User: How does a nanobody grip a patch made mostly of arginine and histidine, with positive charges, flat faces and hydrogen-bonding groups crowded together? The target is the ATP-binding sugar transporter Gifsy-2, possibly a single domain of it.

Target sequence: MANAFDALAARMDAVTTARFGREVVINGTVFTGVESHFLPEMGPVSGDGLSVVVFSPDYRPHRNHQVVYQGESYIVTRHQMFNGKPQIWLE

Starting nanobody: QVQLVESGGGLVQSGDSLRLSCTASGRTSGISDVGWYRQAPGKRRELVADIDDEDDTIYADSVKGRFTISRDNTKDTVYLQMNSLKPEDTAVYYCNAYDSVTNRDYWGKGTQVTVSS

Backbone model:
């Protein structure tokens, strides 16, 4: 039962990243991120400003990480976990 | 809730060293980052140094090589060692603790550092 649910979640993540995934470079390491407003389950509890959910279990979010996204430089100002994935706010 | 108590500020001469301390009390289990920020009169508050819960550190370019942030988890204390101080380092230095579970910031009251030429 848990394996079937995990397989479905993985397929949905793959579809999401294929459609909306973009390169996000954090402290020089390349990840795939999806802007929070593209995620239908995000809802209005997201904060103001630009935030990105990082689709990688290897990234541990921390304040003041340096981010390059779509040719612009940011720092992480806030972070939380969203459905097991790091969500970071960029300023 | 988390309370932060800062100490170690003062008046020193250019080239001197100071060590700031920030001691946390209360419920610290969600704190992911502790950092030092500073604000000079008429300027924005800026990051000086940050240390996360795995001891990864971040420094402002203006202090790299001169300042060192460190943590002693047995005392719930974060230090900022400031060497080769310059007049432009004069500011109120604030400790910040960021709780990523509750998305809350906690700030100390600040400690004045004044560096005379």
């Amino acid at each position: 039962m848990a394996n079937a649910f995990d397989a479905l979640a993985a397929r949905m993540d793959a579809v999401t990243t294929a459609r909306f995934g973009r390169e996000v470079v954090i402290n020089g390491t390349v990840f795939t991120g999806v802007e929070s407003h593209f995620l239908p389950e995000m809802g209005p509890v997201s904060g103001d400003g630009l935030s990105v959910v990082v689709f990688s279990p290897d990234y541990r979010p921390h304040r003041n990480h340096q981010v390059v996204y779509q040719g612009e430089s940011y720092i992480v100002t806030r972070h939380q976990m969203f459905n097991g994935k790091p969500q970071i706010w960029l300023e | 809730q988390v309370q932060l108590v800062e100490s170690g500020g003062g008046l020193v001469q250019s080239g001197d060293s100071l060590r700031l301390s920030c001691t946390a009390s209360g419920r610290t289990s969600g704190i992911s980052d502790v950092g030092w920020y500073r604000q000079a009169p008429g300027k924005r508050r800026e990051l000086v140094a940050d240390i996360d819960d795995e001891d990864d550190t971040i420094y402002a370019d203006s202090v790299k090589g001169r300042f060192t942030i460190s943590r002693d988890n047995t005392k719930d204390t974060v230090y900022l060692q400031m060497n080769s101080l310059k007049p432009e380092d004069t500011a109120v230095y604030y400790c910040n603790a960021y709780d990523s579970v509750t998305n809350r910031d906690y700030w100390g009251k600040g400690t004045q550092v004044t560096v005379s030429s």

Expert: It has to compensate those polar groups for the water they lose on burial. The target presents Arg60, His62 and Arg63 on loops, and Asn64, His65, Arg78 and His79 on strands. Numbering is sequential along each chain, with no antibody scheme. All structures and outcomes here are computed, and none has been checked by experiment. Each trial alters the best binder so far, called the template.

User: What happens with Ile58 to Leu and Asn96 to Thr?

Expert: The variant is less likely to bind, by the model. In the starting binder, Ile58 of CDR2 rests against target Asn64 and His65, and Asn96 of CDR3 hydrogen-bonds to target Arg63. Leucine branches differently and threonine has less reach, so either may fit poorly, but there is no reliable pose to inspect. The template stays.

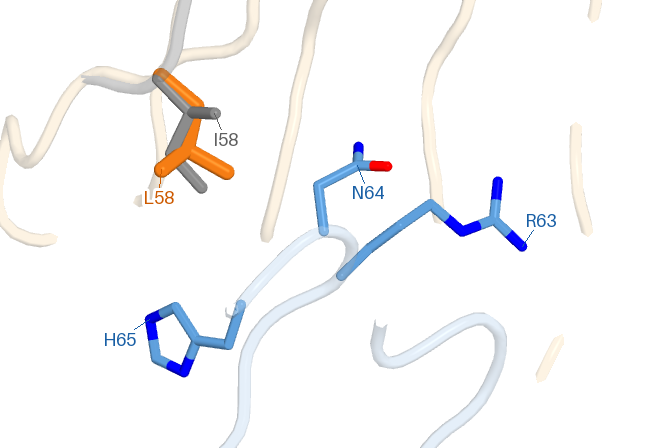
Ile58 to Leu is overlaid on the template's pose, with the old side chain gray, the new one orange, and target Arg63, Asn64 and His65 blue. In every panel, a dashed line is a polar contact in that particular model; a bond that most other predictions lack is treated as absent in the text.

User: How about Asp33 to Glu with Glu54 to Lys?

Expert: Predicted affinity is far higher, and this becomes the template. In CDR1, Asp33 only grazes target His62, Arg63 and His79. Glu33 lies against His62 and Arg63, forms a salt bridge with Arg63, and hydrogen-bonds to its backbone and to His79. Binder Lys54 still touches target Arg60 but loses the salt bridge, and binder Ser100 loses its packing on His79. Glutamate's extra reach is a plausible explanation, although neither replacement is tested alone.

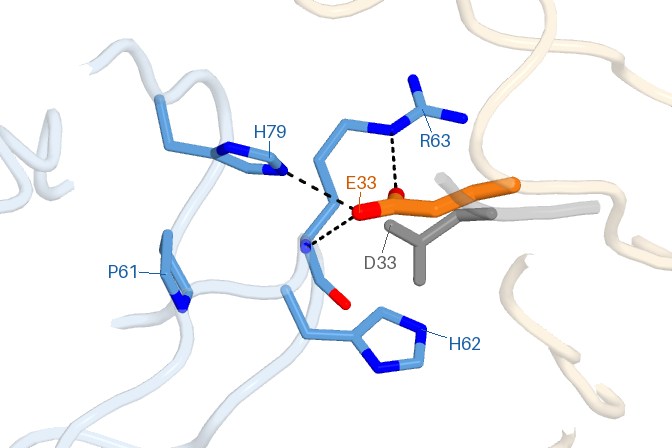
Asp33 to Glu is shown with target Pro61, His62, Arg63 and His79.

User: And Lys54 to Asp with Tyr98 to Phe?

Expert: This pair is predicted to bind far more weakly and is dropped. Binder Lys54 contacts target Arg60, while Tyr98 lies against target Arg63 and His79 and hydrogen-bonds to the His79 backbone. Losing the tyrosine hydroxyl may matter, but the variant cannot be placed confidently enough to tell.

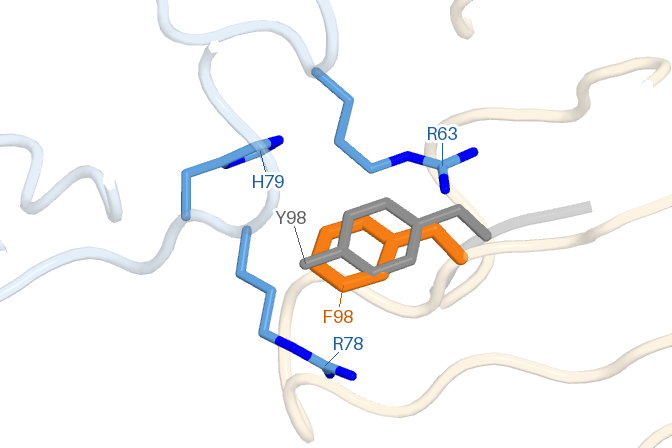
Tyr98 to Phe appears beside target Arg63, Arg78 and His79.

User: What do Tyr98 to Trp and Asn103 to Asp do?

Expert: They make binding more likely, by the model, and both enter the template. Trp98 gives up the backbone hydrogen bond but spreads across target Arg78 as well as Arg63 and His79. Asp103 keeps the asparagine's contact with Arg78 and adds a salt bridge. A broad ring and a carboxylate both suit arginine, and together they may outweigh two losses at Arg63: the salt bridge from binder Glu33 and the hydrogen bond from binder Asn96.

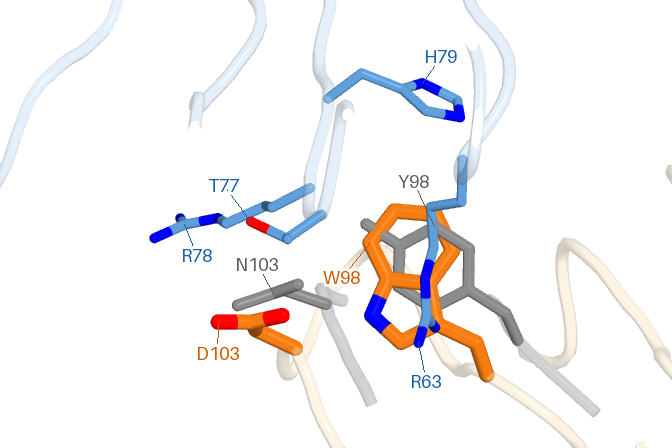
Tyr98 to Trp and Asn103 to Asp are drawn with target Arg63, Thr77, Arg78 and His79.

User: What about Glu33 to Trp with Lys54 to Gln?

Expert: Predicted affinity is much lower, so the template stands. Glu33 hydrogen-bonds to target His79 and the Arg63 backbone, whereas Lys54 now hardly reaches target Arg60. No dependable pose emerges, but a bulky indole probably cannot do the carboxylate's job.

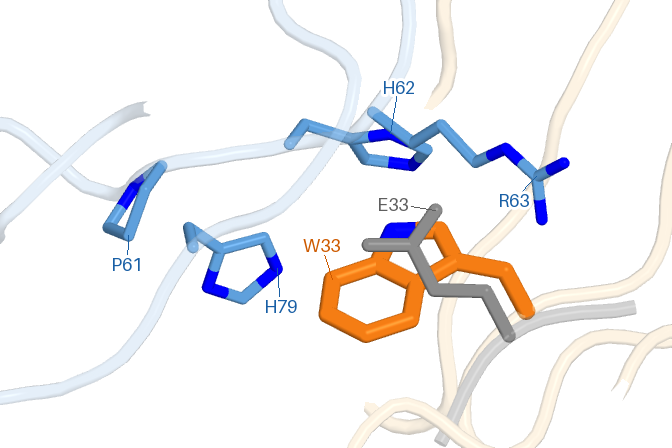
Glu33 to Trp is shown among target Pro61, His62, Arg63 and His79.

User: How does a trial of Asp52 to Glu, Asp56 to Gln and Ile58 to Ala fare?

Expert: By the model, it is far less likely to bind. Both template aspartates form salt bridges with target Arg60 and touch His62, while Ile58 covers target His62 and His65. The replacements move one charge, remove another and shrink a hydrophobic contact. With the pose uncertain, any could be responsible, and none is kept.

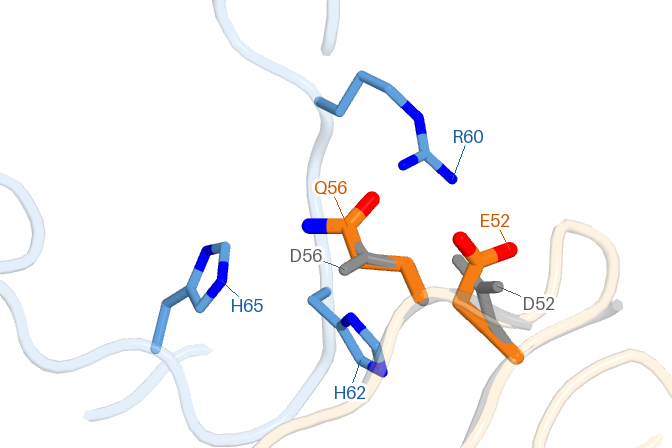
Asp56 to Gln and Asp52 to Glu are overlaid on the template's pose near target Arg60, His62 and His65.

User: And Ile51 to Ser, Ile58 to Thr and Asp103 to Glu?

Expert: Binding is predicted to be far weaker, leaving the template unchanged. Ile51 only brushes target His62, so it may mainly support the binder's fold. Threonine makes the contact with target His62 and His65 more polar, and glutamate lengthens the side chain paired with target Arg78. These remain possible causes, since the variant has no trustworthy placement.

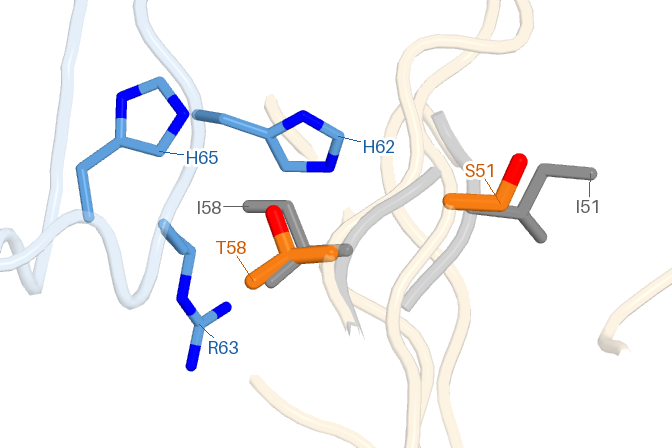
Ile58 to Thr and Ile51 to Ser are laid onto the template's pose by target His62, Arg63 and His65.

User: What follows from Asp50 to Asn, Asp56 to Gly and Ile58 to Leu?

Expert: Much lower predicted affinity follows, and the variant is set aside. Asp50 hydrogen-bonds to target His62, Asp56 pairs with target Arg60, and Ile58 meets target His62 and His65. The new contacts are unresolved, but removing two acids beside a basic patch plausibly weakens the attraction.

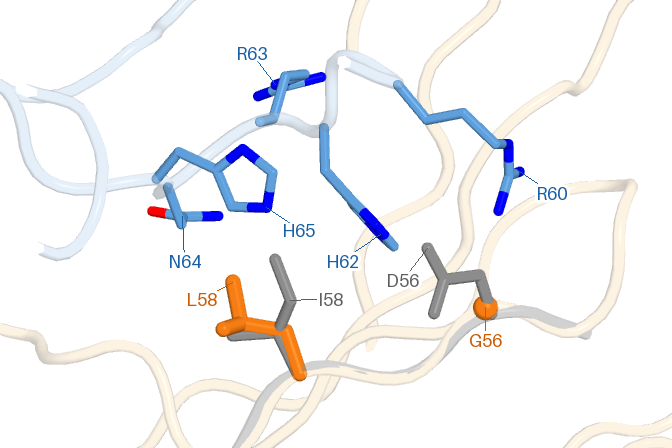
Ile58 to Leu and Asp56 to Gly are overlaid on the template's pose with target Arg60, His62, Arg63, Asn64 and His65.

User: How about Asp50 to Glu with Asp56 to Leu?

Expert: The model makes this far less likely to bind, and it is not retained. Leucine cannot reproduce Asp56's salt bridge to target Arg60, and glutamate may be too long for Asp50's hydrogen bond to target His62. No firm pose confirms either idea.

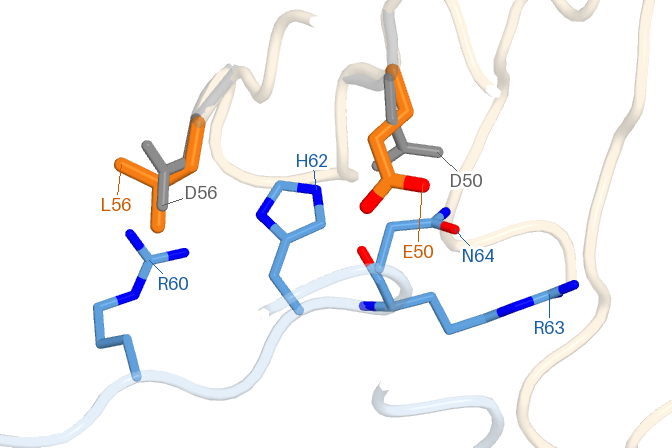
Asp50 to Glu and Asp56 to Leu are set on the template's pose beside target Arg60, His62, Arg63 and Asn64.

User: What of Asp52 to Ser with Asp103 to Glu?

Expert: It is predicted to bind much more weakly, so the template holds. Ser52 loses the salt bridge to target Arg60 and most of the contact with His62. Glu103 keeps the bridge to target Arg78, but its packing shifts to target Gln80. Elsewhere, binder Glu33 and Asn96 regain their bonds to target Arg63, and binder Asp50 gains one to target Asn64. Those additions apparently cannot offset the losses.

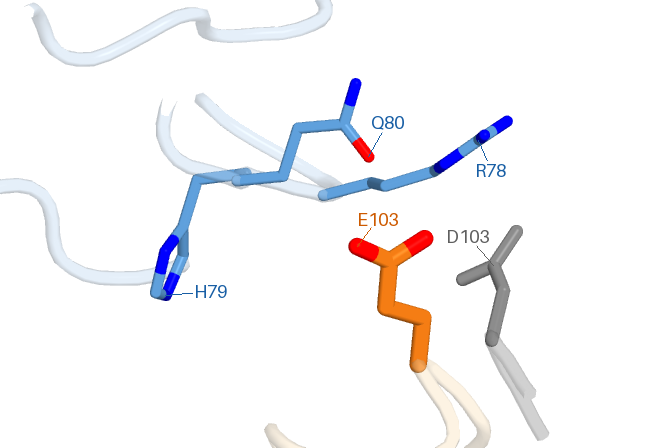
Asp103 to Glu appears with target Arg78, His79 and Gln80.

User: And Ile51 to Leu with Asp105 to Tyr?

Expert: Predicted affinity falls steeply, and neither is kept. Ile51 scarcely meets target His62, but Asp105 in CDR3 forms a salt bridge with target Arg63. Losing that charge is the likelier cause, although the variant's binding geometry is uncertain.

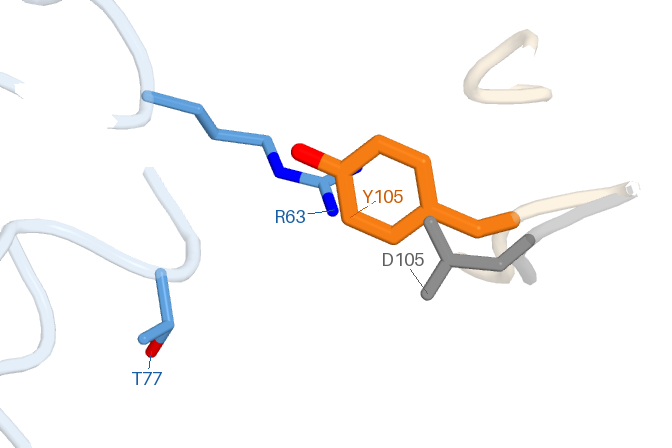
Asp105 to Tyr is overlaid on the template's pose near target Arg63 and Thr77.

User: What happens with Asp56 to Tyr and Trp98 to Ile?

Expert: The result is far less likely to bind, by the model, and is discarded. Tyrosine removes a charge facing target Arg60, and isoleucine lacks the flat ring that Trp98 lays across target Arg63, Arg78 and His79. Both could hurt, but no credible pose shows how.

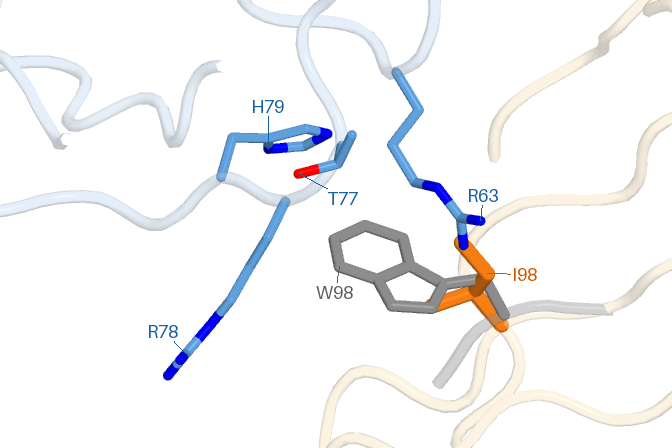
Trp98 to Ile is laid onto the template's pose among target Arg63, Thr77, Arg78 and His79.

User: How do Asp50 to Arg and Asn96 to Leu fare?

Expert: Together they are predicted to weaken binding greatly, so the template remains. Asp50 hydrogen-bonds to target His62, while Asn96 only skims target Arg63. The complex is poorly defined, but a long cation beside this basic loop would be expected to bring crowding and repulsion.

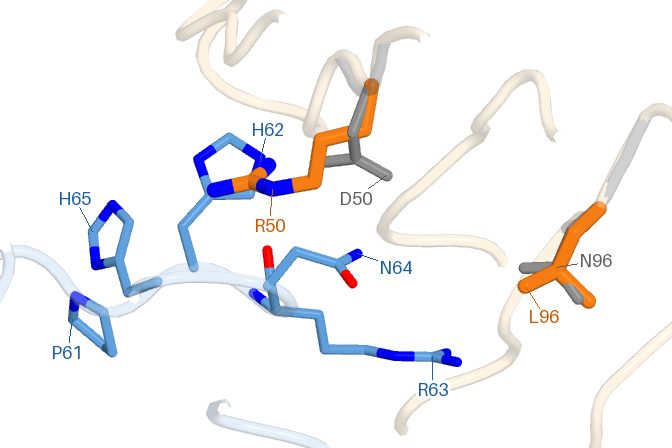
Asp50 to Arg and Asn96 to Leu are overlaid on the template's pose with target Pro61, His62, Arg63, Asn64 and His65.

User: And Asp50 to Leu with Asp52 to Asn?

Expert: Predicted affinity is far lower, and both aspartates stay. Leucine's side chain cannot hydrogen-bond to target His62, and asparagine keeps Asp52's shape without its charge for target Arg60. This suggests that size alone is insufficient, though the model finds no convincing pose.

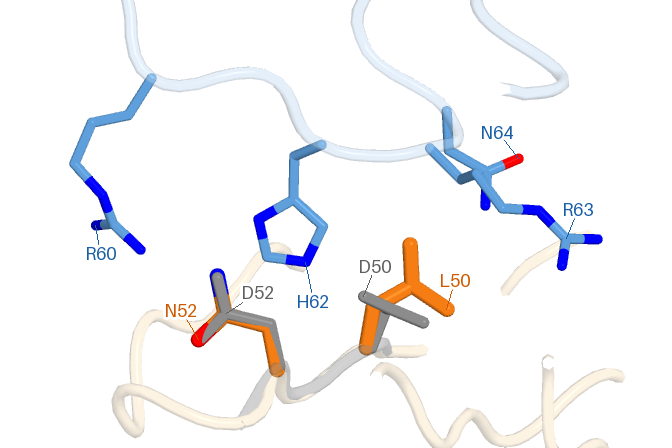
Asp50 to Leu and Asp52 to Asn are set on the template's pose near target Arg60, His62, Arg63 and Asn64.

User: What about Asp50 to Trp, Asn96 to Ser and Asp103 to Ser?

Expert: This variant is predicted to bind far more weakly and is dropped. Asn96 has little contact to lose, but tryptophan may crowd target His62 where Asp50 bonds, and Ser103 cannot form a salt bridge with target Arg78. Its arrangement on the target is too uncertain to say more.

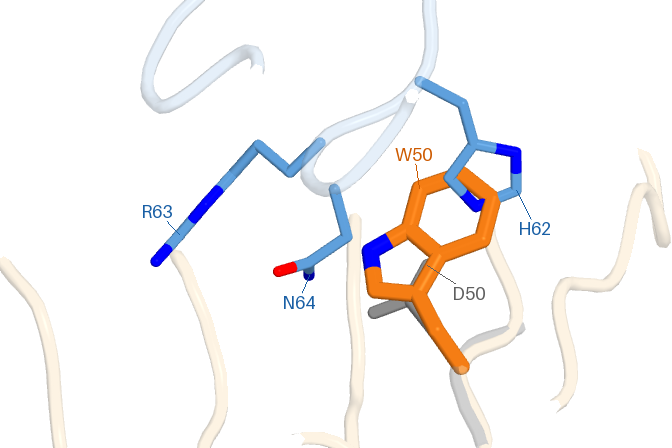
Asp50 to Trp is overlaid on the template's pose by target His62, Arg63 and Asn64.

User: What comes of Lys54 to Glu, Ile58 to Val and Ser100 to Gly?

Expert: The design is predicted to bind more tightly and becomes the template. Glu54 settles against target Arg60, which lysine hardly touches, perhaps because charge repulsion is relieved. Val58 keeps isoleucine's branching and its contact with target His62, while trading His65 for Asn64. Gly100, like serine, only grazes target His79. The gain cannot be assigned to any one replacement.

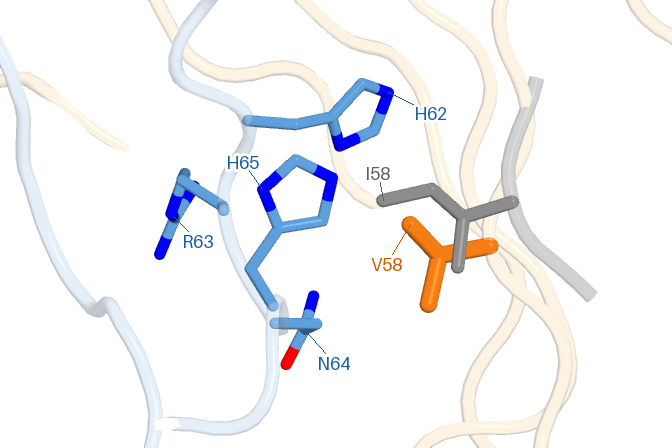
Ile58 to Val is shown with target His62, Arg63, Asn64 and His65.

User: And Asp50 to Asn with Asp52 to Ala?

Expert: Binding is much less likely, by the model, so neither carries forward. Asn50 loses its hold on target His62 and merely brushes Arg63 and Asn64. Ala52 still touches His62 but has no salt bridge to target Arg60. His62 also loses hydrogen bonds with binder Glu33 and the Asp56 backbone, plus its contact with Val58, despite a new hydrogen bond to Asp56. The two acids seem to support a wider network.

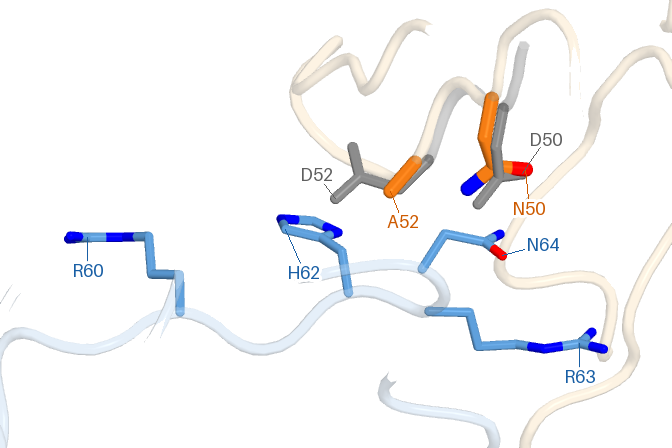
Asp50 to Asn and Asp52 to Ala appear with target Arg60, His62, Arg63 and Asn64.

User: How about Ile51 to Pro with Asp52 to Ser?

Expert: Predicted affinity is much lower, and the template stands. Serine removes the charge paired with target Arg60. Ile51 has little contact with target His62, but proline could distort the backbone between the binder's neighboring contact residues. Without a reliable pose, both are inferences.

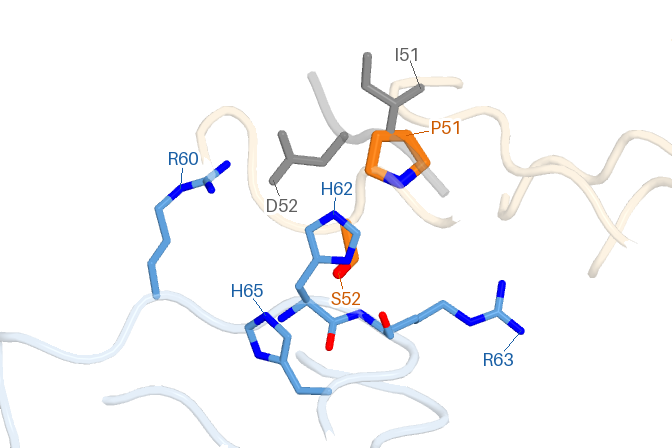
Asp52 to Ser and Ile51 to Pro are laid onto the template's pose near target Arg60, His62, Arg63 and His65.

User: What do Gly30 to Ser and Glu54 to Asp do?

Expert: They leave predicted affinity about the same, and the template is kept. Binder position 30 makes no steady target contact either way. Asp54 forms a salt bridge with target Arg60, where Glu54 simply rests against it, but binder Asp52 loses its own bridge. The arginine appears to swap partners for no net gain.

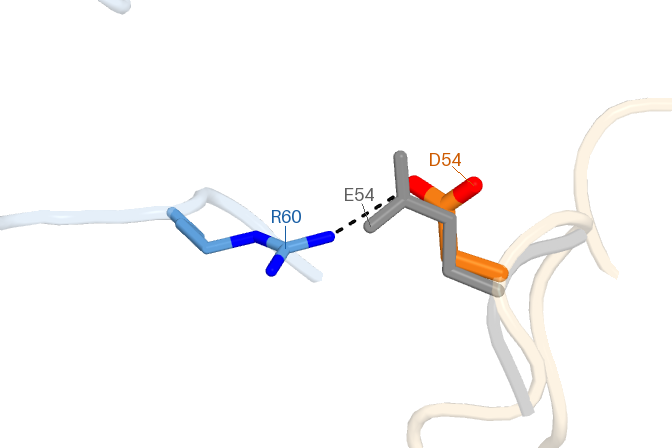
Glu54 to Asp is drawn beside target Arg60.

User: Which design is best overall?

Expert: The template carrying Asp33 to Glu, Ile58 to Val, Tyr98 to Trp, Ser100 to Gly and Asn103 to Asp is best, with position 54 back at its original glutamate. It is predicted to bind far more tightly than the start, and confidence in its modelled interface is moderate.

Its sequence: QVQLVESGGGLVQSGDSLRLSCTASGRTSGISEVGWYRQAPGKRRELVADIDDEDDTVYADSVKGRFTISRDNTKDTVYLQMNSLKPEDTAVYYCNAWDGVTDRDYWGKGTQVTVSS

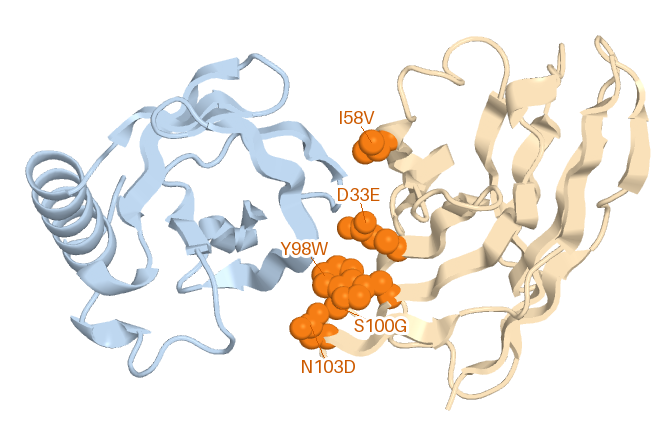
The whole final complex shows the target in pale blue and the binder in pale orange, with side chains that differ from the start as orange spheres.

User: So what does this target want from a binder?

Expert: The predictions favor well-placed acids together with one broad aromatic ring. Binder Glu33 reaches target His62, His79 and the Arg63 backbone, and binder Asp50 also holds His62. Binder Asp52 and Asp56 pair with target Arg60, Asp103 with target Arg78, and Asp105 with target Arg63. Binder Trp98 spans target Arg63, Arg78 and His79. A compact hydrophobe, Val58, meets target His62 and Asn64, while framework Tyr37 hydrogen-bonds to Asn64 and framework Leu47 lies against it.

The predictions disfavor variants that neutralize those acids, put bulky or positive groups in their place, lengthen the aspartates at 50, 52 or 103, or remove the ring at 98. Because every trial combines replacements, these are inferred patterns, and the most consistent is to avoid disturbing the CDR2 aspartates around target Arg60 and His62.